# Antibody Fv against plasmid-related protein (Salinisphaeraceae)

Target, plasmid-related protein from Salinisphaeraceae: MRTEEILVERYGAYLTLEQLADMLHREPQSLRTSLNQETNALAPLARLRRKIGRRMYFRAADVAAFMEGEHA

Starting antibody Fv, VH and VL, each numbered sequentially: VH: EVKLVESGGGLVQPGGSRKLSCAASGFTFSNYPMAWVRQAPGKGPEWVAFIHIYSHVAYYADTVTGRFTISRENAKNTLYLEMSSLRSEDTAMYYCARINSYGGRPGVMDYWGQGTSVTVSS VL: DVVMTQTPLSLPVSLGDQASISCRSSQSLLSSRGDNVLHWYLQKPGQSPKLLIYKASNRFSGVPDRFSGSGSGTDFTLKISRVEAEDLGVYFCSQSYDFPITFGGGTKLEIK

In silico complex, binder last:
Amino acid sequence: MRTEEILVERYGAYLTLEQLADMLHREPQSLRTSLNQETNALAPLARLRRKIGRRMYFRAADVAAFMEGEHA
Amino acid sequence: EVKLVESGGGLVQPGGSRKLSCAASGFTFSNYPMAWVRQAPGKGPEWVAFIHIYSHVAYYADTVTGRFTISRENAKNTLYLEMSSLRSEDTAMYYCARINSYGGRPGVMDYWGQGTSVTVSS
Amino acid sequence: DVVMTQTPLSLPVSLGDQASISCRSSQSLLSSRGDNVLHWYLQKPGQSPKLLIYKASNRFSGVPDRFSGSGSGTDFTLKISRVEAEDLGVYFCSQSYDFPITFGGGTKLEIK
């Protein structure tokens, strides 16, 4: 099963910050801090975040590409 | 029995390069994040790098960012640390460690190898 | 970066004494899951560190019950109820709540 298919099955088309933190083995607040820093390994994913109101979301397709070493 | 064995250390000149290896056995290597930690003579440990089970996800200490690369070959049960632009401050014992999630997120370094020594001197 | 401060730096004891080591963090280590992400290691001379206690109070496999950890938030304590010769060495606390993962400066447990 492809990484995107696994993520969609588990979380749906979008991941919340907490779900992304779970996937990346990070505490959510630690992950939030890293996503706000533009010079670390998470910068490509940080640029793909989407905000709906005060919450941030990440497309499962974008997370899967990031985890496989693809920067879309 | 979990076993981690580092190799590849030695004496290197400033500005030089070195690739460390860590051979893992006694557990399913691909299921665990891994880390490199170093300890300079007479000092406490310093975390160097972390690699996820998804091998393209890695984090580095600021002191080594841009100079060191952590990588893994899951088919060979081997963790690597490629070091370049070495400085005298990089002189240390280098340990690999397994990360286990029962220690929270990202986890705790529950098993460490015996270490391999890197000395950066003219 | 989370700064970990250990006291004392050196702790001379007699065998059979109780020993107590303190670790303070520059920020709370209490996770969103309610865990204190603070660990204790012992490093004997010539050896790599060995895990003793994870998440403040949980003994790692094979660690004797004379070792106990306590604390929450920013203040943590490791206690050894009856010190034995095999307990001598340098103790480190460590946090893995936030990157970079950081360690305390160490406490050397040694004979008076």

Every structure here is a computer model, and every verdict on binding comes from a computed prediction of the interface, not from a measurement.

## 1. VH serine 101 to lysine

The first mutant carried a single mutation in CDR-H3, serine 101 to lysine. The predicted call: better. VH Ser101 had no lasting contact with the target, whereas Lys101 lay against target His25. The backbone of VH Gly104 also gained a hydrogen bond to His25, while VL Arg33 lost its salt bridge with target Asp22. A likely reason is reach: lysine's long side chain could touch a surface that serine was too short to meet. Lys101 was carried forward.

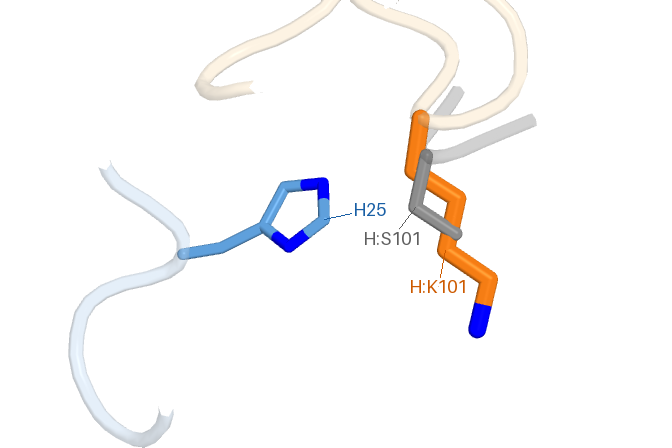
Close-up of VH serine 101 to lysine beside target His25, with the old side chain gray, the new one orange and the target blue. Only one of the repeated predictions is pictured each time, with dashes for its possible hydrogen bonds; the text goes by what most predictions agree on, which may be fewer bonds.

## 2. VH histidine 52 to tryptophan, histidine 56 to phenylalanine, proline 106 to alanine

This mutant combined two mutations in CDR-H2, histidine 52 to tryptophan and histidine 56 to phenylalanine, with proline 106 to alanine in CDR-H3. Regarding the target, it was predicted to be a better binder than the working design. His52 had rested on target Leu24 and bonded to its backbone; Trp52 instead met Arg10, Met23 and His25, with a hydrogen bond to His25. His56 had touched Met67, Glu68 and Gly69, while Phe56 settled among Thr3, Ile6, Leu7 and Met67. Residue 106 made only slight contact with His25 either way. The binder also shifted on the target, so no single mutation can take the credit, but larger aromatic, less polar side chains probably suited this greasy patch. All three were kept.

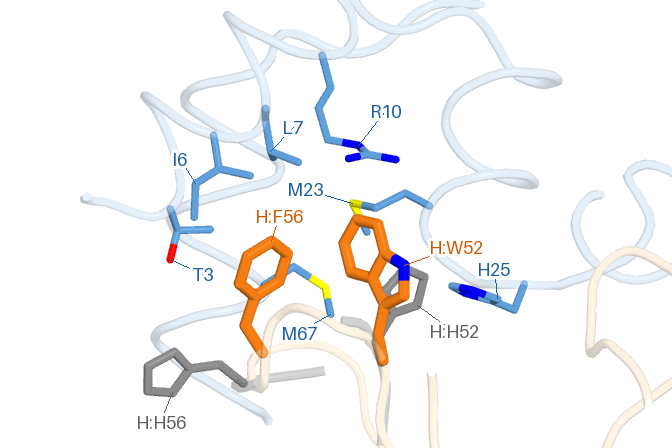
VH histidine 56 to phenylalanine and histidine 52 to tryptophan, the old binder laid onto the new pose, with target Thr3, Ile6, Leu7, Arg10, Met23, His25 and Met67.

## 3. VH arginine 105 to glycine

Here arginine 105 in CDR-H3 became glycine. The mutant was predicted to bind less strongly than the working design. Arg105 had formed salt bridges with target Glu18 and Glu27 and touched His25, Arg26 and Pro28 as well. Gly105 kept only a backbone hydrogen bond to Glu27. VH Trp52 also lost its hydrogen bond to His25, although VH Pro33 gained contact there. The loss of a positive charge facing two acidic residues probably explains the setback. Arg105 stayed.

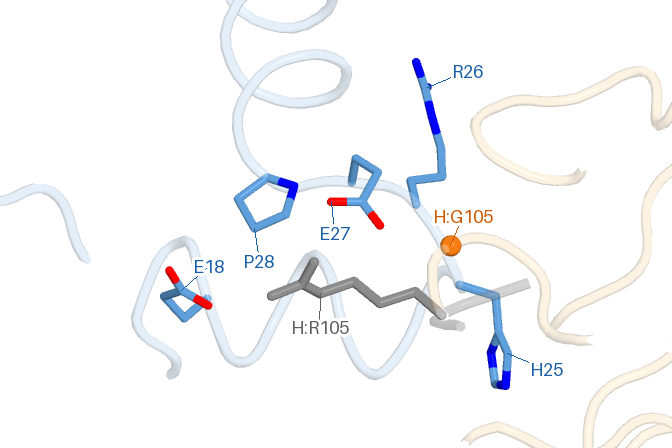
VH arginine 105 to glycine, with target Glu18, His25, Arg26, Glu27 and Pro28.

## 4. VH tyrosine 59 to asparagine

The mutation was tyrosine 59 to asparagine, at the end of CDR-H2. The mutant's complex with the target was predicted to be far less stable than that of the working design. Tyr59 had laid its ring against target Leu24 and hydrogen-bonded to that residue's backbone. The model could not place the mutant reliably, so its new contacts are unknown. Asparagine is smaller and has no aromatic ring, which probably cost the contact with Leu24. Tyr59 was retained.

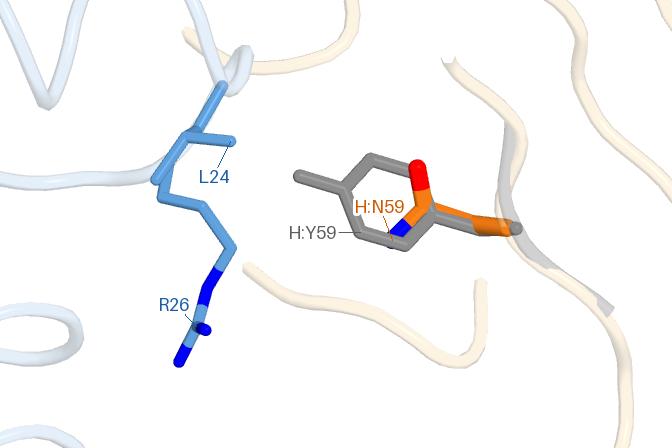
VH tyrosine 59 to asparagine, the mutant laid onto the earlier design's pose, with target Leu24 and Arg26.

## 5. VH alanine 58 to lysine, arginine 105 to glycine

This mutant paired alanine 58 to lysine in CDR-H2 with arginine 105 to glycine in CDR-H3. Its predicted affinity improved on that of the working design. Arg105 again gave up its salt bridges with target Glu18 and Glu27, leaving Gly105 with a backbone hydrogen bond to Glu27. VH Pro33 gained contact with His25, Phe56 with Met23, and the backbone of Ala106 a hydrogen bond to His25. Since glycine 105 alone had been predicted worse, lysine 58 appears to have made the difference in its company. Yet neither Ala58 nor Lys58 held a lasting contact with the target, so the contacts do not show how. Both mutations were carried forward.

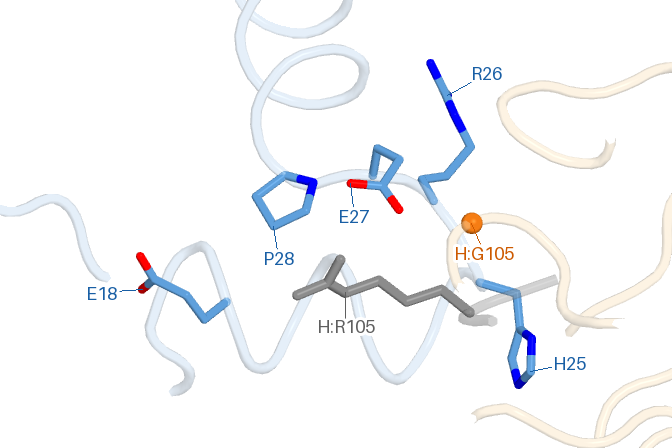
VH arginine 105 to glycine in the paired mutant, with target Glu18, His25, Arg26, Glu27 and Pro28.

## 6. VL tyrosine 97 to lysine, phenylalanine 99 to tyrosine

Both mutations fell in CDR-L3: tyrosine 97 to lysine and phenylalanine 99 to tyrosine. The complex was predicted to form far less readily than with the working design. Tyr97 had rested on target Glu27, but Lys97 found no lasting contact, despite its opposite charge. Phe99 had touched His25; Tyr99 bonded to the His25 backbone and lay against Arg26. Elsewhere, VL Asp98 lost its salt bridge with Arg26 and VH Gly105 its backbone bond to Glu27. Losing the aromatic contact at 97 may have contributed, but the two mutations cannot be separated. Neither was kept.

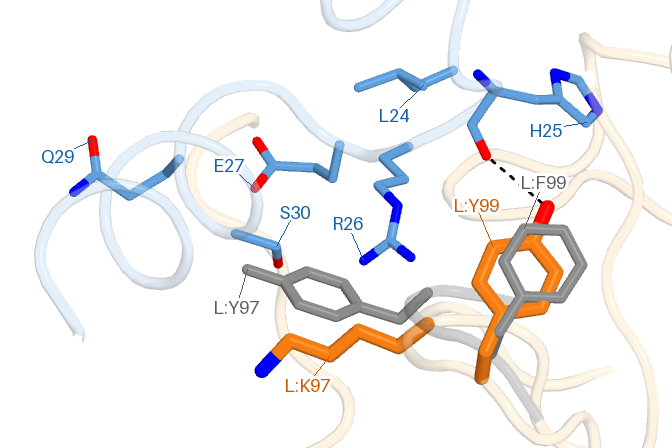
VL phenylalanine 99 to tyrosine and tyrosine 97 to lysine, with target Leu24, His25, Arg26, Glu27, Gln29 and Ser30.

## 7. VH tyrosine 59 to phenylalanine, glycine 105 to asparagine; VL phenylalanine 99 to tyrosine

Three mutations came together: tyrosine 59 to phenylalanine in CDR-H2, glycine 105 to asparagine in CDR-H3, and phenylalanine 99 to tyrosine in CDR-L3. The predicted call: far worse. Phe59 still touched target Leu24 but lost the hydrogen bond to its backbone, as expected without tyrosine's hydroxyl. Asn105 touched Glu27 and Pro28 in place of Gly105's backbone bond to Glu27, and VL Tyr99 met Arg26 where Phe99 had met His25. VH Lys101 gained contact with His25, but the backbone bond from Ala106 to that residue was lost. Which mutation did most harm is unclear. The working design stood.

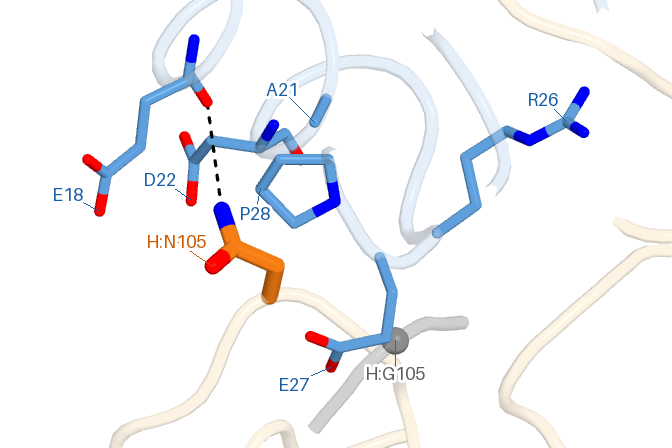
VH glycine 105 to asparagine, the old binder laid onto the new pose, with target Glu18, Ala21, Asp22, Arg26, Glu27 and Pro28.

## 8. VH phenylalanine 56 to aspartate, glycine 105 to histidine

This mutant joined phenylalanine 56 to aspartate in CDR-H2 and glycine 105 to histidine in CDR-H3. Regarding the target, it was predicted to be a far worse binder than the working design. Phe56 had sat against Thr3, Ile6, Leu7, Met23 and Met67, and Gly105 had made its backbone bond to Glu27. The new pose was too uncertain to read contacts from. A charged aspartate probably fits poorly among such largely hydrophobic neighbors, though histidine 105 may share the blame. Both were dropped.

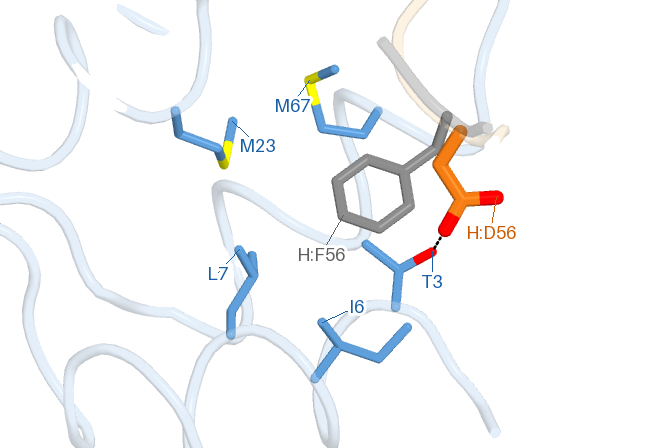
VH phenylalanine 56 to aspartate, with target Thr3, Ile6, Leu7, Met23 and Met67.

## 9. VH tryptophan 52 to histidine, alanine 106 to proline

The mutations were tryptophan 52 to histidine in CDR-H2 and alanine 106 to proline in CDR-H3. The mutant was predicted to bind much less strongly. Trp52 had covered target Arg10 and Met23; His52 turned to His25, touching it and forming a hydrogen bond. Pro106 kept one of the two backbone hydrogen bonds that Ala106 had made to His25. VH Phe56 also lost Ile6 and Leu7, and Pro33 lost His25. The smaller, more polar histidine probably gave up useful hydrophobic contact, but proline's part remains open. Neither mutation was kept.

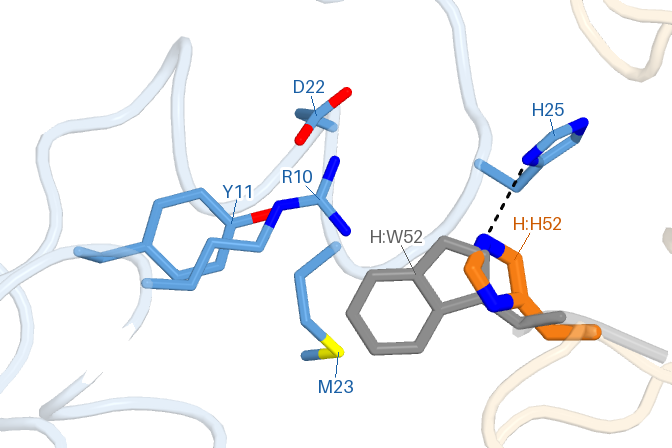
VH tryptophan 52 to histidine, with target Arg10, Tyr11, Asp22, Met23 and His25.

## 10. VH proline 33 to isoleucine, tyrosine 54 to isoleucine

Two residues became isoleucine: proline 33 in CDR-H1 and tyrosine 54 in CDR-H2. The complex was predicted to be far less stable than that of the working design. Pro33 had touched target His25 and Tyr54 had lain on Ile6. No reliable placement emerged for the mutant, so what replaced those contacts is unknown. Isoleucine is hydrophobic but lacks tyrosine's aromatic ring, which may have mattered at 54. The pair cannot be untangled, and the working design was unchanged.

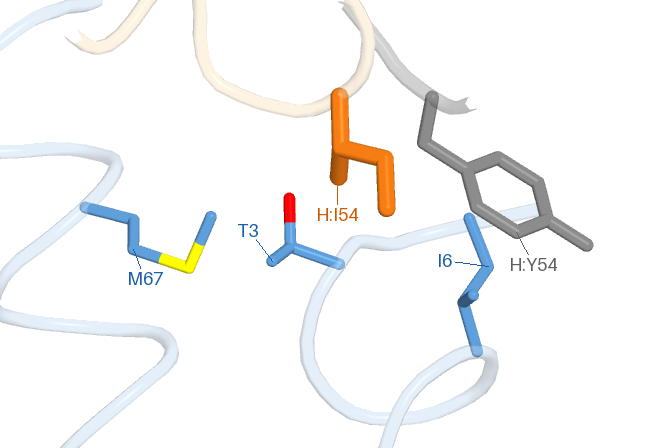
VH tyrosine 54 to isoleucine, with target Thr3, Ile6 and Met67.

## 11. VH tryptophan 52 to histidine, glycine 105 to arginine, alanine 106 to proline

This mutant combined tryptophan 52 to histidine in CDR-H2 with glycine 105 to arginine and alanine 106 to proline in CDR-H3. Its predicted affinity declined sharply. Before the change, Trp52 covered target Arg10 and Met23, Gly105 bonded through its backbone to Glu27, and Ala106 did so twice to His25. The mutant's pose was not dependable enough to show what followed. Restoring arginine's charge at 105 did not rescue the pair from mutant 9. None of the three was adopted.

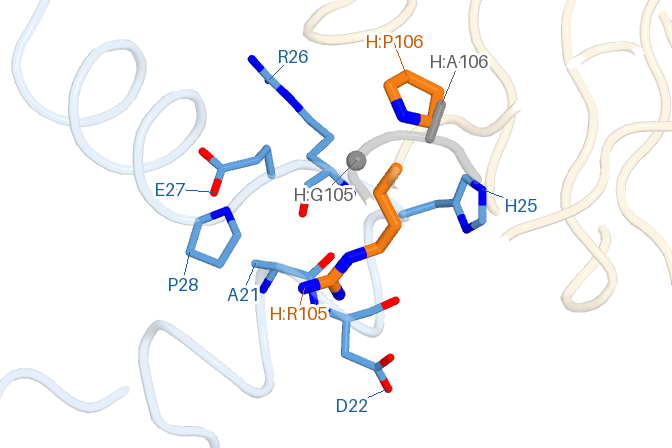
VH glycine 105 to arginine and alanine 106 to proline, with target Ala21, Asp22, His25, Arg26, Glu27 and Pro28.

## 12. VH phenylalanine 56 to histidine; VL tyrosine 97 to phenylalanine

Phenylalanine 56 in CDR-H2 became histidine, and tyrosine 97 in CDR-L3 became phenylalanine. The complex was predicted to form far less readily. Phe56 had filled the patch of Thr3, Ile6, Leu7, Met23 and Met67 on the target, while VL Tyr97 had rested on Glu27. The modelled pose was again unreliable. Histidine is more polar than phenylalanine and probably suits that patch less well, but this mutant alone does not separate the two mutations. Both were set aside.

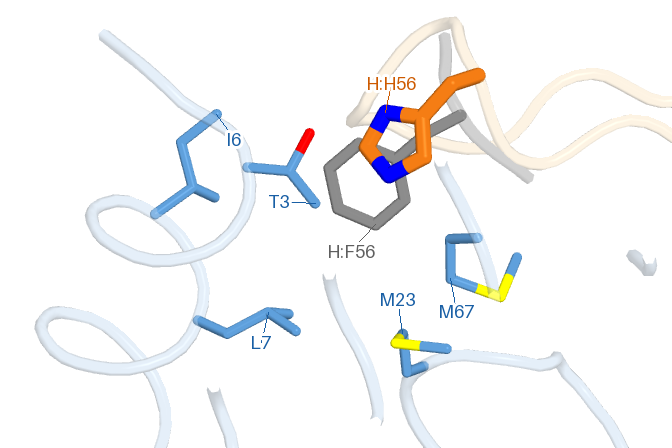
VH phenylalanine 56 to histidine, the mutant laid onto the earlier design's pose, with target Thr3, Ile6, Leu7, Met23 and Met67.

## 13. VL tyrosine 97 to phenylalanine

Tyrosine 97 to phenylalanine was now made alone. The predicted call: no real difference. Phe97 rested on target Glu27 just as Tyr97 had, though neighboring VL Asp98 lost its hydrogen bond to Ser30. The ring probably matters more here than the hydroxyl. The result also points to histidine 56 as the likelier cause of mutant 12's poor showing. With no gain predicted, Tyr97 stayed.

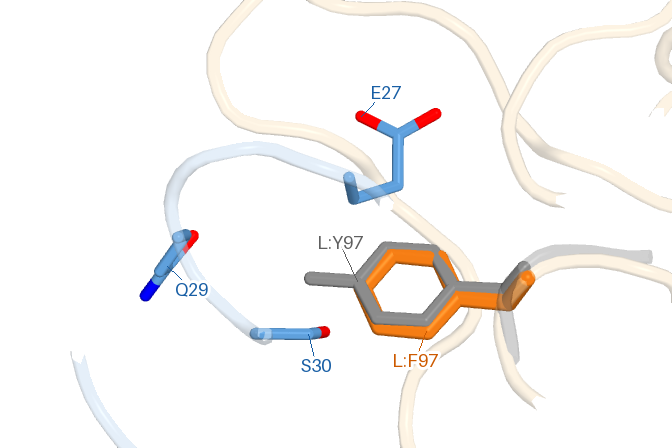
VL tyrosine 97 to phenylalanine, with target Glu27, Gln29 and Ser30.

## 14. VH tryptophan 52 to aspartate, tyrosine 54 to phenylalanine

Both mutations were in CDR-H2: tryptophan 52 to aspartate and tyrosine 54 to phenylalanine. Regarding the target, the mutant was predicted to be a far worse binder than the working design. Trp52's contacts with Arg10 and Met23 gave way to one between Asp52 and His25. Phe54 still lay on Ile6, as Tyr54 had. VH Tyr59 lost its contact with Leu24, and Ala106 its backbone bond to His25. Aspartate 52, which swapped a broad ring for a small charged group, is the likelier culprit, though this was not tested alone. Neither mutation was kept.

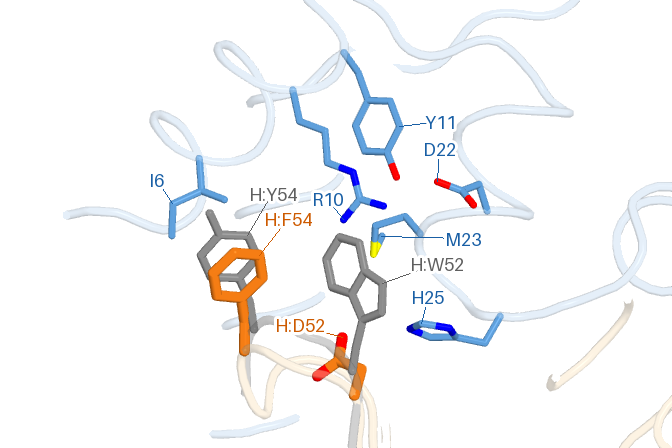
VH tryptophan 52 to aspartate and tyrosine 54 to phenylalanine, with target Ile6, Arg10, Tyr11, Asp22, Met23 and His25.

## 15. VH alanine 106 to leucine; VL tyrosine 97 to glutamate

Alanine 106 in CDR-H3 became leucine, and tyrosine 97 in CDR-L3 became glutamate. The mutant was predicted to bind much less strongly. Ala106 had made two backbone hydrogen bonds to target His25, and VL Tyr97 had rested on Glu27. No trustworthy pose showed the new contacts. Glutamate 97 would probably repel the like-charged Glu27, but leucine's share is unknown. The working design stood.

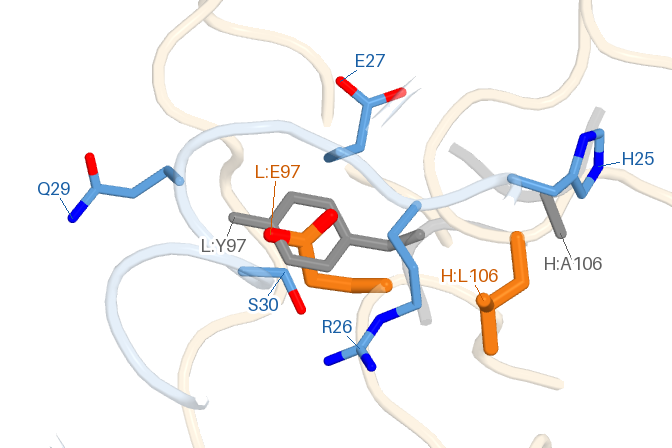
VH alanine 106 to leucine and VL tyrosine 97 to glutamate, with target His25, Arg26, Glu27, Gln29 and Ser30.

## 16. VH alanine 106 to tyrosine; VL phenylalanine 99 to methionine

This mutant placed tyrosine at VH 106, in CDR-H3, and methionine at VL 99, in CDR-L3. Its complex with the target was predicted to be far less stable. Ala106 had bonded to His25 through its backbone, and VL Phe99 had touched the same residue. The new arrangement could not be modelled with confidence. Tyrosine's bulk may have been hard to fit where alanine sat close to the target, but methionine 99 could equally have contributed. Neither was kept.

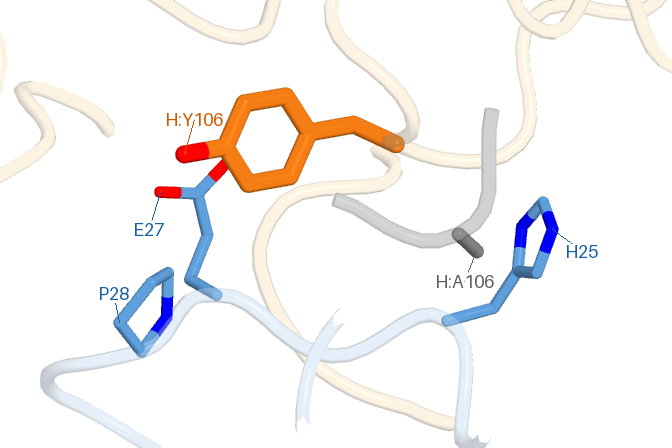
VH alanine 106 to tyrosine, the mutant laid onto the earlier design's pose, with target His25, Glu27 and Pro28.

## 17. VL valine 37 to serine, phenylalanine 99 to tryptophan

The mutations were valine 37 to serine in CDR-L1 and phenylalanine 99 to tryptophan in CDR-L3. The predicted affinity improved. Residue 37 made only marginal contact with target Glu27 before and after. Phe99 had touched His25; Trp99 hydrogen-bonded to the His25 backbone and lay against Arg26. VH Lys101 gained contact with Asp22, while VL Asp98 lost its salt bridge with Arg26. Tryptophan's larger ring, which can also hydrogen-bond, probably helped, but Tyr99 made similar contacts in mutant 6 without success, so contacts alone do not settle it. Both mutations were carried forward.

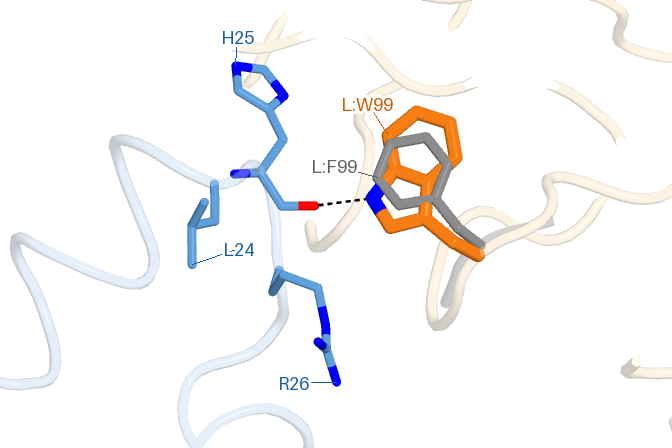
VL phenylalanine 99 to tryptophan, with target Leu24, His25 and Arg26.

## Final design

Mutant 17 was the overall best, and was predicted to bind far better than the starting design. It carried tryptophan 52, phenylalanine 56, lysine 58, lysine 101, glycine 105 and alanine 106 in VH, with serine 37 and tryptophan 99 in VL.

Final design, VH and VL: VH: EVKLVESGGGLVQPGGSRKLSCAASGFTFSNYPMAWVRQAPGKGPEWVAFIWIYSFVKYYADTVTGRFTISRENAKNTLYLEMSSLRSEDTAMYYCARINKYGGGAGVMDYWGQGTSVTVSS VL: DVVMTQTPLSLPVSLGDQASISCRSSQSLLSSRGDNSLHWYLQKPGQSPKLLIYKASNRFSGVPDRFSGSGSGTDFTLKISRVEAEDLGVYFCSQSYDWPITFGGGTKLEIK

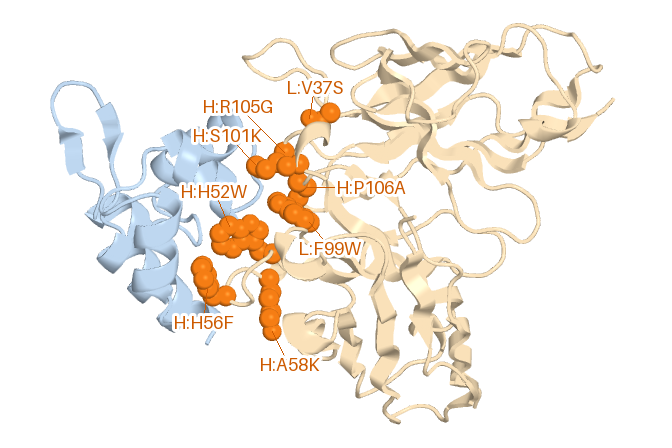
The whole final complex, target pale blue and binder pale orange, with the side chains that differ from the start as orange spheres.

## What this target wants from a binder

The predictions favored a broad, mostly aromatic CDR-H2. Position 56 called for phenylalanine against target Thr3, Ile6, Leu7 and Met67; histidine and aspartate there both appeared in much weaker mutants. Tryptophan suited 52, over Arg10 and Met23, while histidine and aspartate fared badly, though always alongside other mutations. Tyrosine 59 was the clearest requirement: asparagine alone was predicted to be far worse. At 54, an aromatic ring kept contact with Ile6, but its value was never isolated.

In CDR-H3, lysine 101 helped on its own, and in the final model it formed a salt bridge with Asp22. Glycine 105 was favored only together with lysine 58, whose role remains unexplained. Small alanine 106 held backbone bonds to His25; proline, leucine and tyrosine there all came in losing combinations.

In VL, position 97 favored an aromatic ring over Glu27, with tyrosine and phenylalanine about equal; lysine and glutamate are best avoided, with the caution that neither was tested alone. Tryptophan was the favored choice at 99, though it arrived with serine 37. In short, the predictions favor aromatic rings over the hydrophobic helix surface, a positive charge near Asp22, and little bulk where CDR-H3 runs close to His25.